# Designing a nanobody against ribosomal protein S17

The site on 30S ribosomal protein S17, from the Patescibacteria group, posed a problem of mixed chemistry. Its strands and loops carry hydrophobic side chains among acidic and basic ones, so a binder had to cover nonpolar patches while leaving nearby charges and backbone groups with water or a suitable partner.

Target sequence: MKTYLATVVANKMPKTVVVERVIKKTHPIYKKVLLREHRLKVHTEEPLNIGDVVEIAQTRPLSKDKHFRVVSKVSLEKKV

Starting nanobody (VHH): EVQLVESGGGLVQAGGSLRLSCVASGIISDYTPMAWYRQPPGNERDWVATIYDDHPTYADSVKGRFTVSRDNAKNTLYLQMNSLEPEDTATYYCWDQNNKIWGQGTLVTVSS

This is the structural model for those sequences.
Amino acid sequence: MKTYLATVVANKMPKTVVVERVIKKTHPIYKKVLLREHRLKVHTEEPLNIGDVVEIAQTRPLSKDKHFRVVSKVSLEKKV
Amino acid sequence: EVQLVESGGGLVQAGGSLRLSCVASGIISDYTPMAWYRQPPGNERDWVATIYDDHPTYADSVKGRFTVSRDNAKNTLYLQMNSLEPEDTATYYCWDQNNKIWGQGTLVTVSS
Repeated sequence: MKTYLATVVANKMPKTVVVERVIKKTHPIYKKVLLREHRLKVHTEEPLNIGDVVEIAQTRPLSKDKHFRVVSKVSLEKKV
Repeated sequence: EVQLVESGGGLVQAGGSLRLSCVASGIISDYTPMAWYRQPPGNERDWVATIYDDHPTYADSVKGRFTVSRDNAKNTLYLQMNSLEPEDTATYYCWDQNNKIWGQGTLVTVSS
């Protein structure tokens, strides 16, 4: 299952957050990294705060606008 | 344990700039989500900006005026604040999502 990282930017709807993904692209001529922003509605079973970083994955459409769900809140634990 | 210490706050005139720093006492990886929040006097803490793996995200109220960045060699998170307005007056807090810790805060006062 492919997951993506995104940041919660709105949480006013029941069981739904708006998240923002940043996509890195390298310009083919200038070799400069370009950042593009994309916002989407995402289904969530747990409450989330604005500013939280989450993992999302594509899922069966839950509505016309919801094709993604939250898999987990990011906790990137480091091994000792 | 990780501890966060904010600095760089102060009194500034409207239209001015400040740079806030948040120094972490432990190692913070590029994947550790870190954020700035602010608490205006008498109000709840509001989200300002989040960064993970060099991907910044901003609250709409600060987009285009504020820039979050980090220097992993110095374990430091920055918030560059430009075009400050009196509404930006608040105590600014650094947040580490993985360790669930707040810094002590640094006060920013913007006068007209």

Residues are numbered sequentially along each chain, without an antibody numbering scheme. All structures and outcomes here were computed, and no affinity measurement backs them. Each variant was built on and compared with the baseline, the best design up to that point.

## CDR2 and the target's strands

The first edit was T57V, in CDR2, where the threonine had hydrogen-bonded to target T7 and packed against T7 and E20. Predicted binding was essentially unchanged, and the edit was not kept. Valine, which has nearly the same shape but no hydroxyl, retained both packing contacts, suggesting that the hydrogen bond was dispensable.

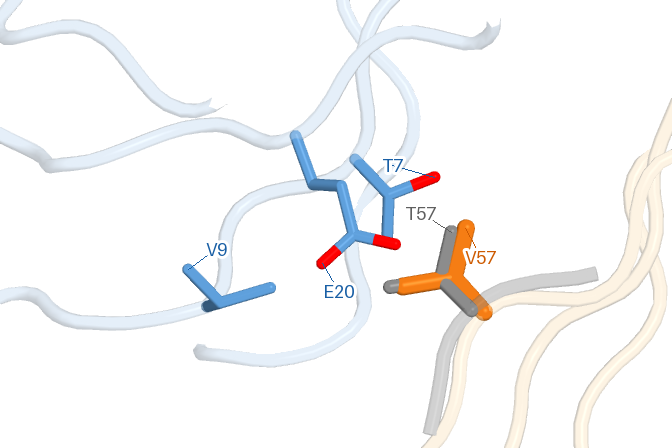
T57V beside target T7, V9 and E20, with the old side chain gray, the new one orange and target residues blue. These views use one predicted model apiece and draw its polar contacts as dashes; the text counts only contacts that most of the models share.

Y52V removed a CDR2 tyrosine that lay against target L5 and V53 and hydrogen-bonded to the L5 backbone. Predicted affinity stayed about level, and the baseline stood. Valine touched only V53, so the contacts with L5 apparently added little in this design.

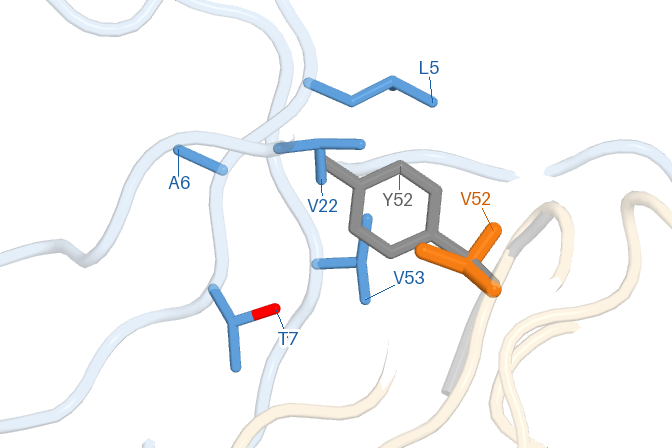
Y52V with target L5, A6, T7, V22 and V53.

T57Y put an aromatic ring in place of the threonine that met target T7 and E20. The model made this variant less likely to bind. Tyrosine reached further, to target R21 and V22, but gave up the hydrogen bond to T7, and binder Y52 lost its bond to the L5 backbone. The ring may have been too bulky to fit without disturbing its neighbours.

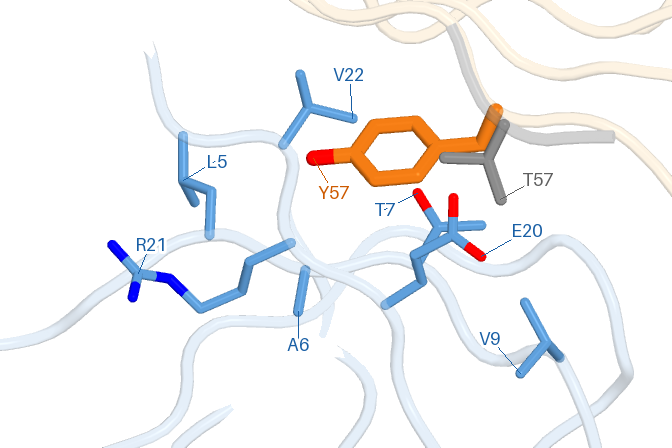
T57Y among target residues including T7, E20, R21 and V22.

One variant combined T32N and P33I in CDR1 with H55W in CDR2. Binder T32 had no steady contact, P33 rested on target V53 and V74, and H55 on target V22 and K24. Together the edits were expected to hurt, and none was retained. The new residues had the same partners as the old, while binder W47 gained target T7 and binder N98 lost target S75. These small shifts did not reveal which edit was responsible.

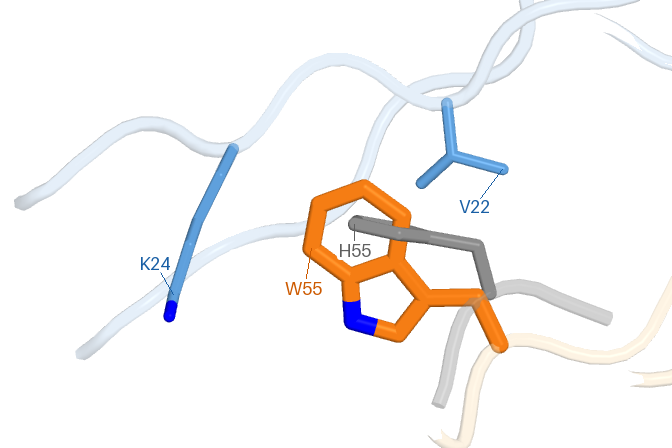
H55W next to target V22 and K24.

## CDR3 and the loop from target V74

N98I replaced a CDR3 asparagine that packed against S75 and L76 in the target's C-terminal loop. Predicted binding improved, and this variant became the baseline. Isoleucine kept both contacts and added target V74. A hydrocarbon side chain probably suited this valine and leucine surface better than an amide, which is costly to take out of water.

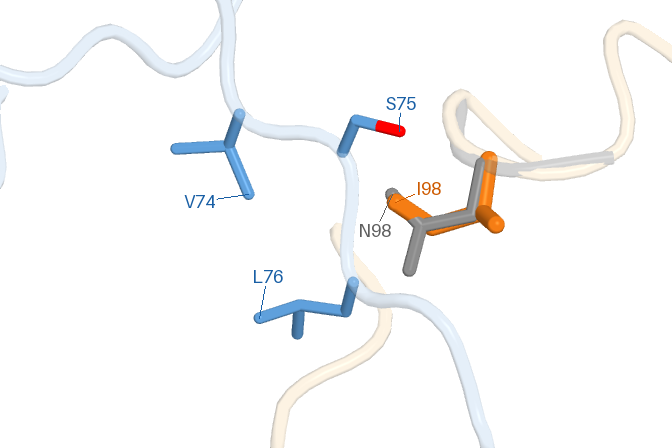
N98I against target V74, S75 and L76.

I98V shortened that isoleucine, which touched target V74, S75 and L76, by one carbon. The prediction hardly moved, so I98 stayed. Valine lost V74, while binder S29 picked up target E77. Nonpolar character at position 98 therefore seemed to matter more than reaching V74.

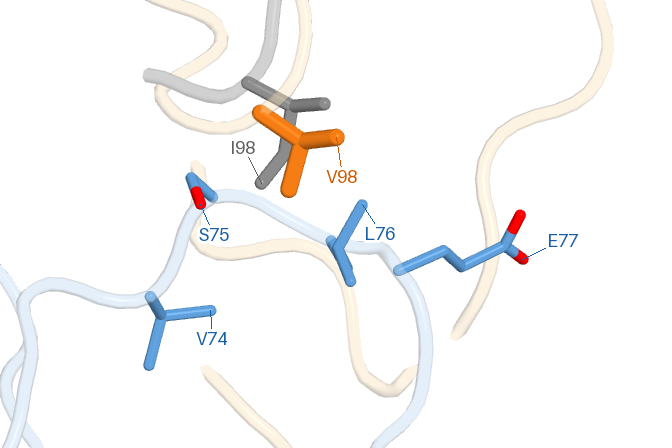
I98V with target V74, S75, L76 and E77.

## Binder positions 97 and 57

Q97V altered a CDR3 glutamine that packed on target D52, V53 and K73 and hydrogen-bonded to the backbone of V53 and V74. Predicted affinity was far lower. The model could not place the binder with confidence, leaving no contacts to examine. Valine has no side-chain donor or acceptor, so losing the backbone bonds was a plausible cause.

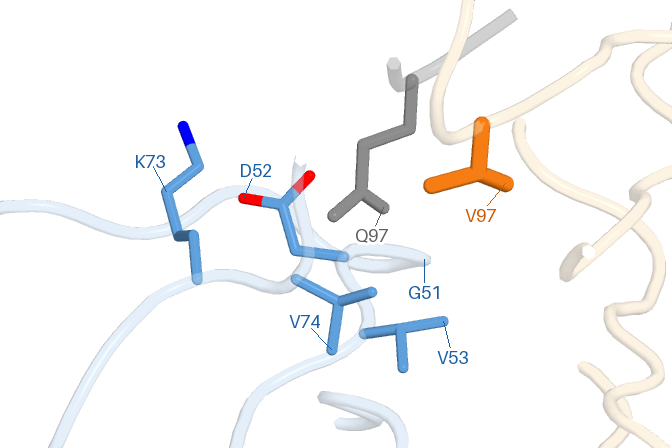
Q97V at target G51, D52, V53, K73 and V74.

T57K introduced a positive charge where threonine had bonded to target T7 and touched E20. This variant was much less likely to bind, by the model, and no reliable pose emerged. Although lysine could in principle pair with E20, its long chain may not have fitted the space.

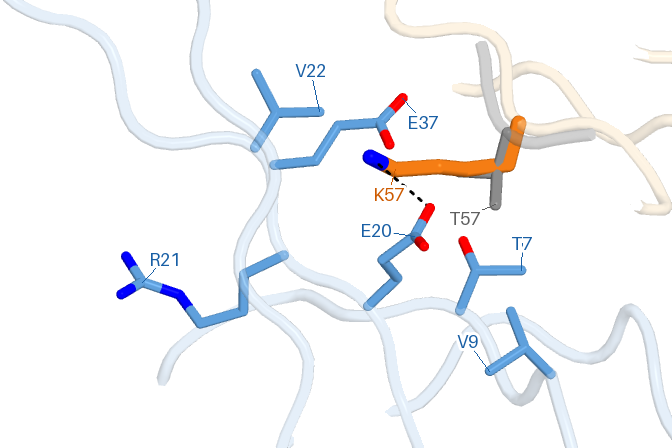
T57K near target residues including T7, E20 and E37.

T57M offered a long, uncharged side chain in place of the same threonine on target T7 and E20. Predicted binding was sharply reduced. Methionine kept that packing without the hydrogen bond and extended to target R21 and V22, while binder H55 lost its contact with V22. As with tyrosine, the extra reach seemed to come at a neighbour's expense.

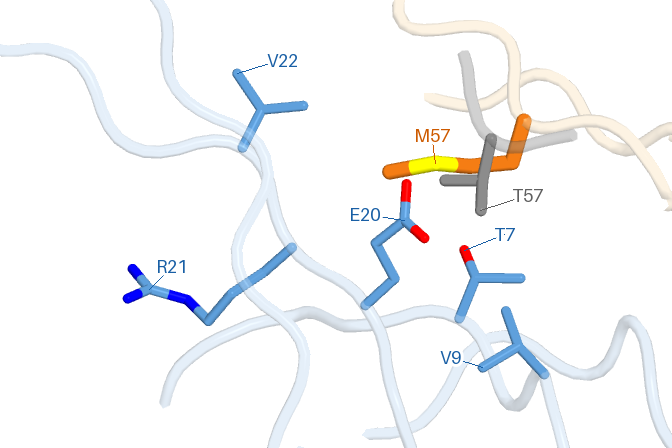
T57M with target T7, V9, E20, R21 and V22.

Q97R exchanged the glutamine bonded to the backbone of target V53 and V74 for arginine. The edit was expected to hurt badly, and the binder's placement became uncertain. Arginine donates hydrogen bonds but cannot accept them as an amide does, and it may also have brought positive charge too close to target K73.

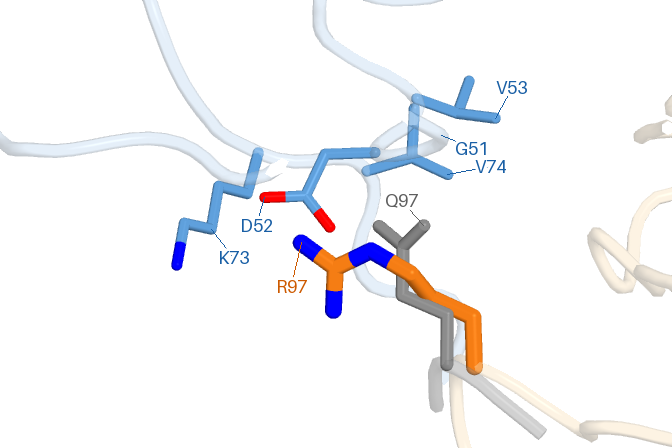
Q97R near target G51, D52, V53, K73 and V74.

Q97F set a nonpolar ring where glutamine had packed on target D52, V53 and K73 and bonded to the backbone. Predicted affinity fell steeply, again without a dependable pose. A larger packing surface was apparently no substitute for the amide.

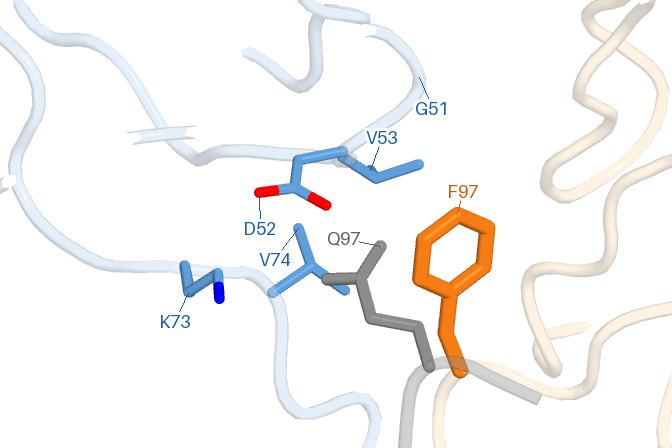
Q97F beside target G51, D52, V53, K73 and V74.

T57Q lengthened the side chain facing target T7 and E20 while keeping it polar. Predicted binding was reduced. Glutamine made the same contacts as threonine, including the hydrogen bond to T7, so contacts alone did not explain the loss. Given the tolerance of valine and the cost of every longer residue tried, a compact, beta-branched shape was the likeliest requirement.

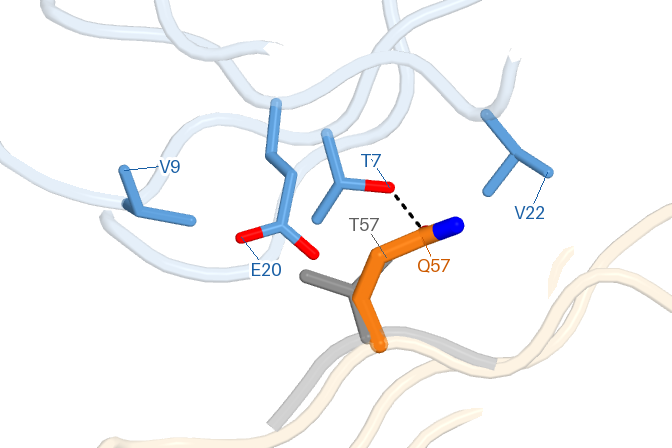
T57Q with target T7, V9, E20 and V22.

Q97Y replaced the glutamine and its bonds to target V53 and V74 with a ring bearing a hydroxyl. By the model, binding became far less likely. Tyrosine bonded to the backbone of target G51 instead and packed on D52, V53 and S75. The pose shifted: binder P33 left target V53 and V74, and binder Y37 lost its bond to the target I50 backbone. Glutamine's particular bonds probably held the nanobody in register. None of these edits at 57 or 97 was carried forward.

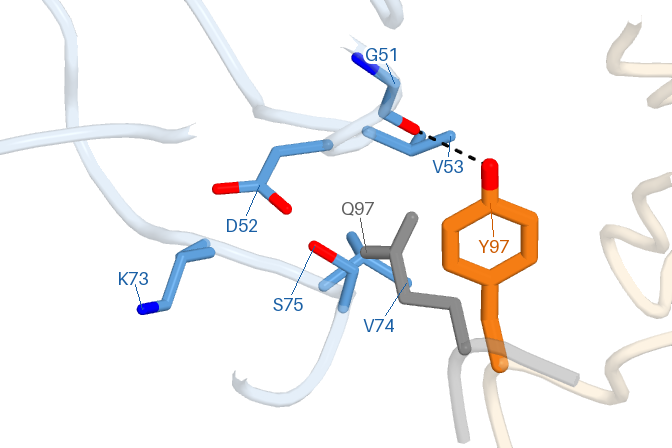
Q97Y among target residues including G51, D52, V53 and S75.

## The length of CDR2

T50S, D54W and P56I were made together in CDR2. Binder T50 had packed on target T7 and bonded to the G51 backbone, whereas D54 and P56 had no steady contacts. Predicted affinity was higher, and all three edits entered the baseline.

S50 kept the backbone bond but left T7, W54 spread over target V22, K24 and L35, and I56 only grazed V22. Binder H55 gained target L5 and A6, while binder Y52 gained target V74 and lost its bond to L5. Tryptophan covering hydrophobic surface and the aliphatic part of a lysine was an attractive explanation, but no variant separated the three edits.

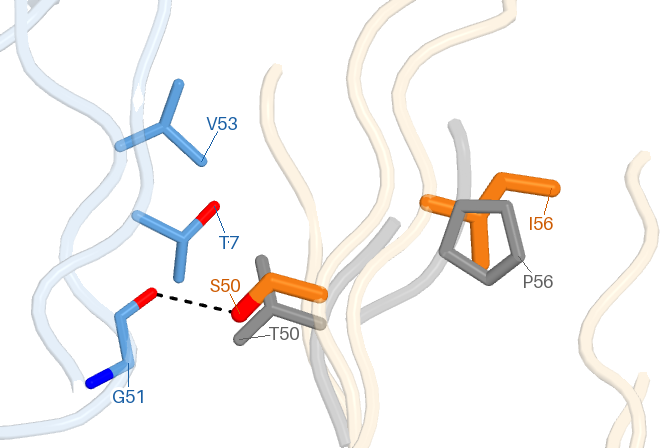
T50S and P56I with target T7, G51 and V53.

## CDR1 and target E77 and K78

Y31D swapped a CDR1 tyrosine, by then lying against target K78, for aspartate. The model judged the variant less likely to bind, and it was dropped. Aspartate found no steady partner despite the lysine, and binder T32 lost a hydrogen bond to target E77. Repulsion from E77 may have unsettled this edge of the interface.

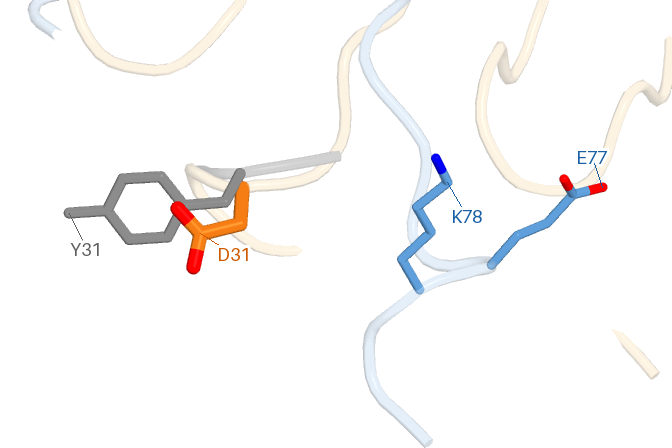
Y31D near target E77 and K78.

S29T added a methyl group to a CDR1 serine that was hydrogen-bonded to target E77. Predicted binding was about the same, and serine stayed. Threonine made no steady contact, and binder Y31 lost its packing on target K78. Both interactions thus looked expendable, hinting that Y31D had cost more than the K78 contact alone.

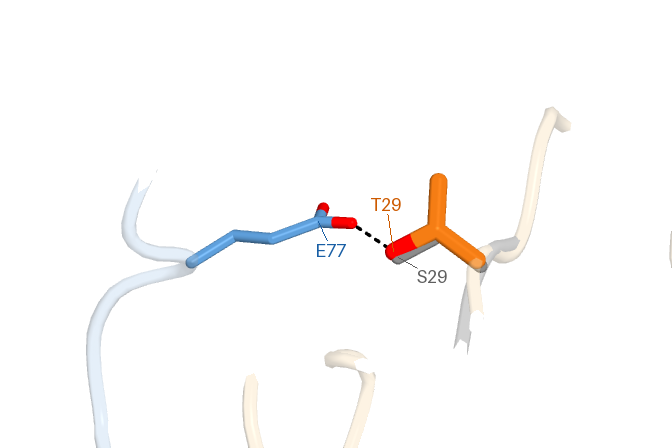
S29T beside target E77.

## CDR2 around target L5 and V22

Y52W enlarged the CDR2 ring that now packed on target L5, V53 and V74. Predicted affinity was lower, so tyrosine remained. Tryptophan kept L5 and V53 but lost V74, and binder H55 lost its packing on target A6 and V22 along with a bond to the V22 backbone. Since the smaller valine had been tolerated in an earlier baseline, crowding was a reasonable inference.

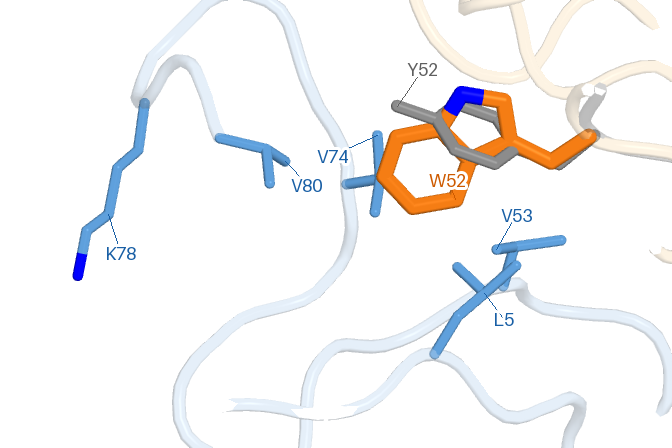
Y52W with target L5, V53, V74, K78 and V80.

H55R replaced the CDR2 histidine that touched target L5, A6 and V22 and bonded to the V22 backbone. Predicted binding improved, and the edit was adopted. Arginine packed only on L5 and V22, while binder T57 lost its bond to target T7 and binder K63 lost a salt bridge to target E37. The contacts did not account for the gain, and arginine formed no salt bridge of its own.

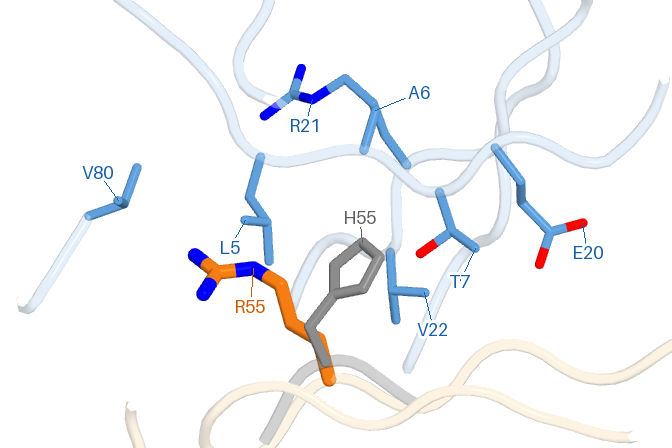
H55R among target residues including L5, A6, E20 and V22.

## What the predictions favor at this site

The best design carried T50S, D54W, H55R, P56I and N98I. Its predicted binding was far better than that of the starting nanobody, and its interface was modelled with confidence.

Final nanobody: EVQLVESGGGLVQAGGSLRLSCVASGIISDYTPMAWYRQPPGNERDWVASIYDWRITYADSVKGRFTVSRDNAKNTLYLQMNSLEPEDTATYYCWDQINKIWGQGTLVTVSS

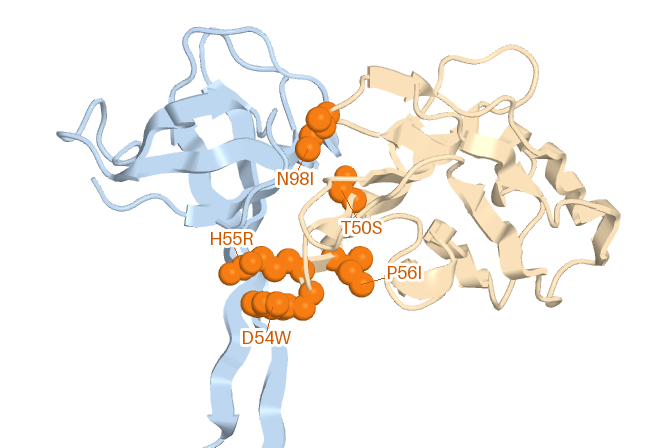
The final complex, with the target pale blue, the binder pale orange and side chains that differ from the start as orange spheres.

The predictions favored glutamine at binder position 97, bonded to the backbone of target V53 and V74, and a branched nonpolar residue at 98, against target S75 and L76. In CDR2 they favored compact threonine or valine at 57, over target T7 and E20, and arginine at 55, on target L5 and V22. Binder W54 covered target V22, I23, K24 and L35, although its benefit was predicted only together with S50 and I56. Binder Y52 lay on target L5, V53 and V80, and binder Y31 along target E77 to K79.

The framework also contributed, though no edit tested it. Binder Y37 bonded to the target I50 backbone, binder W47 covered target T7, V9, I50 and G51, and binder D60 and K63 formed salt bridges with target R39 and E20, respectively.

The model disfavored every replacement tried for Q97, long or bulky side chains at 57, tryptophan at 52 and aspartate at 31. It pointed to a binder that keeps its amide on the target's backbone and adds hydrophobic surface only where there is room.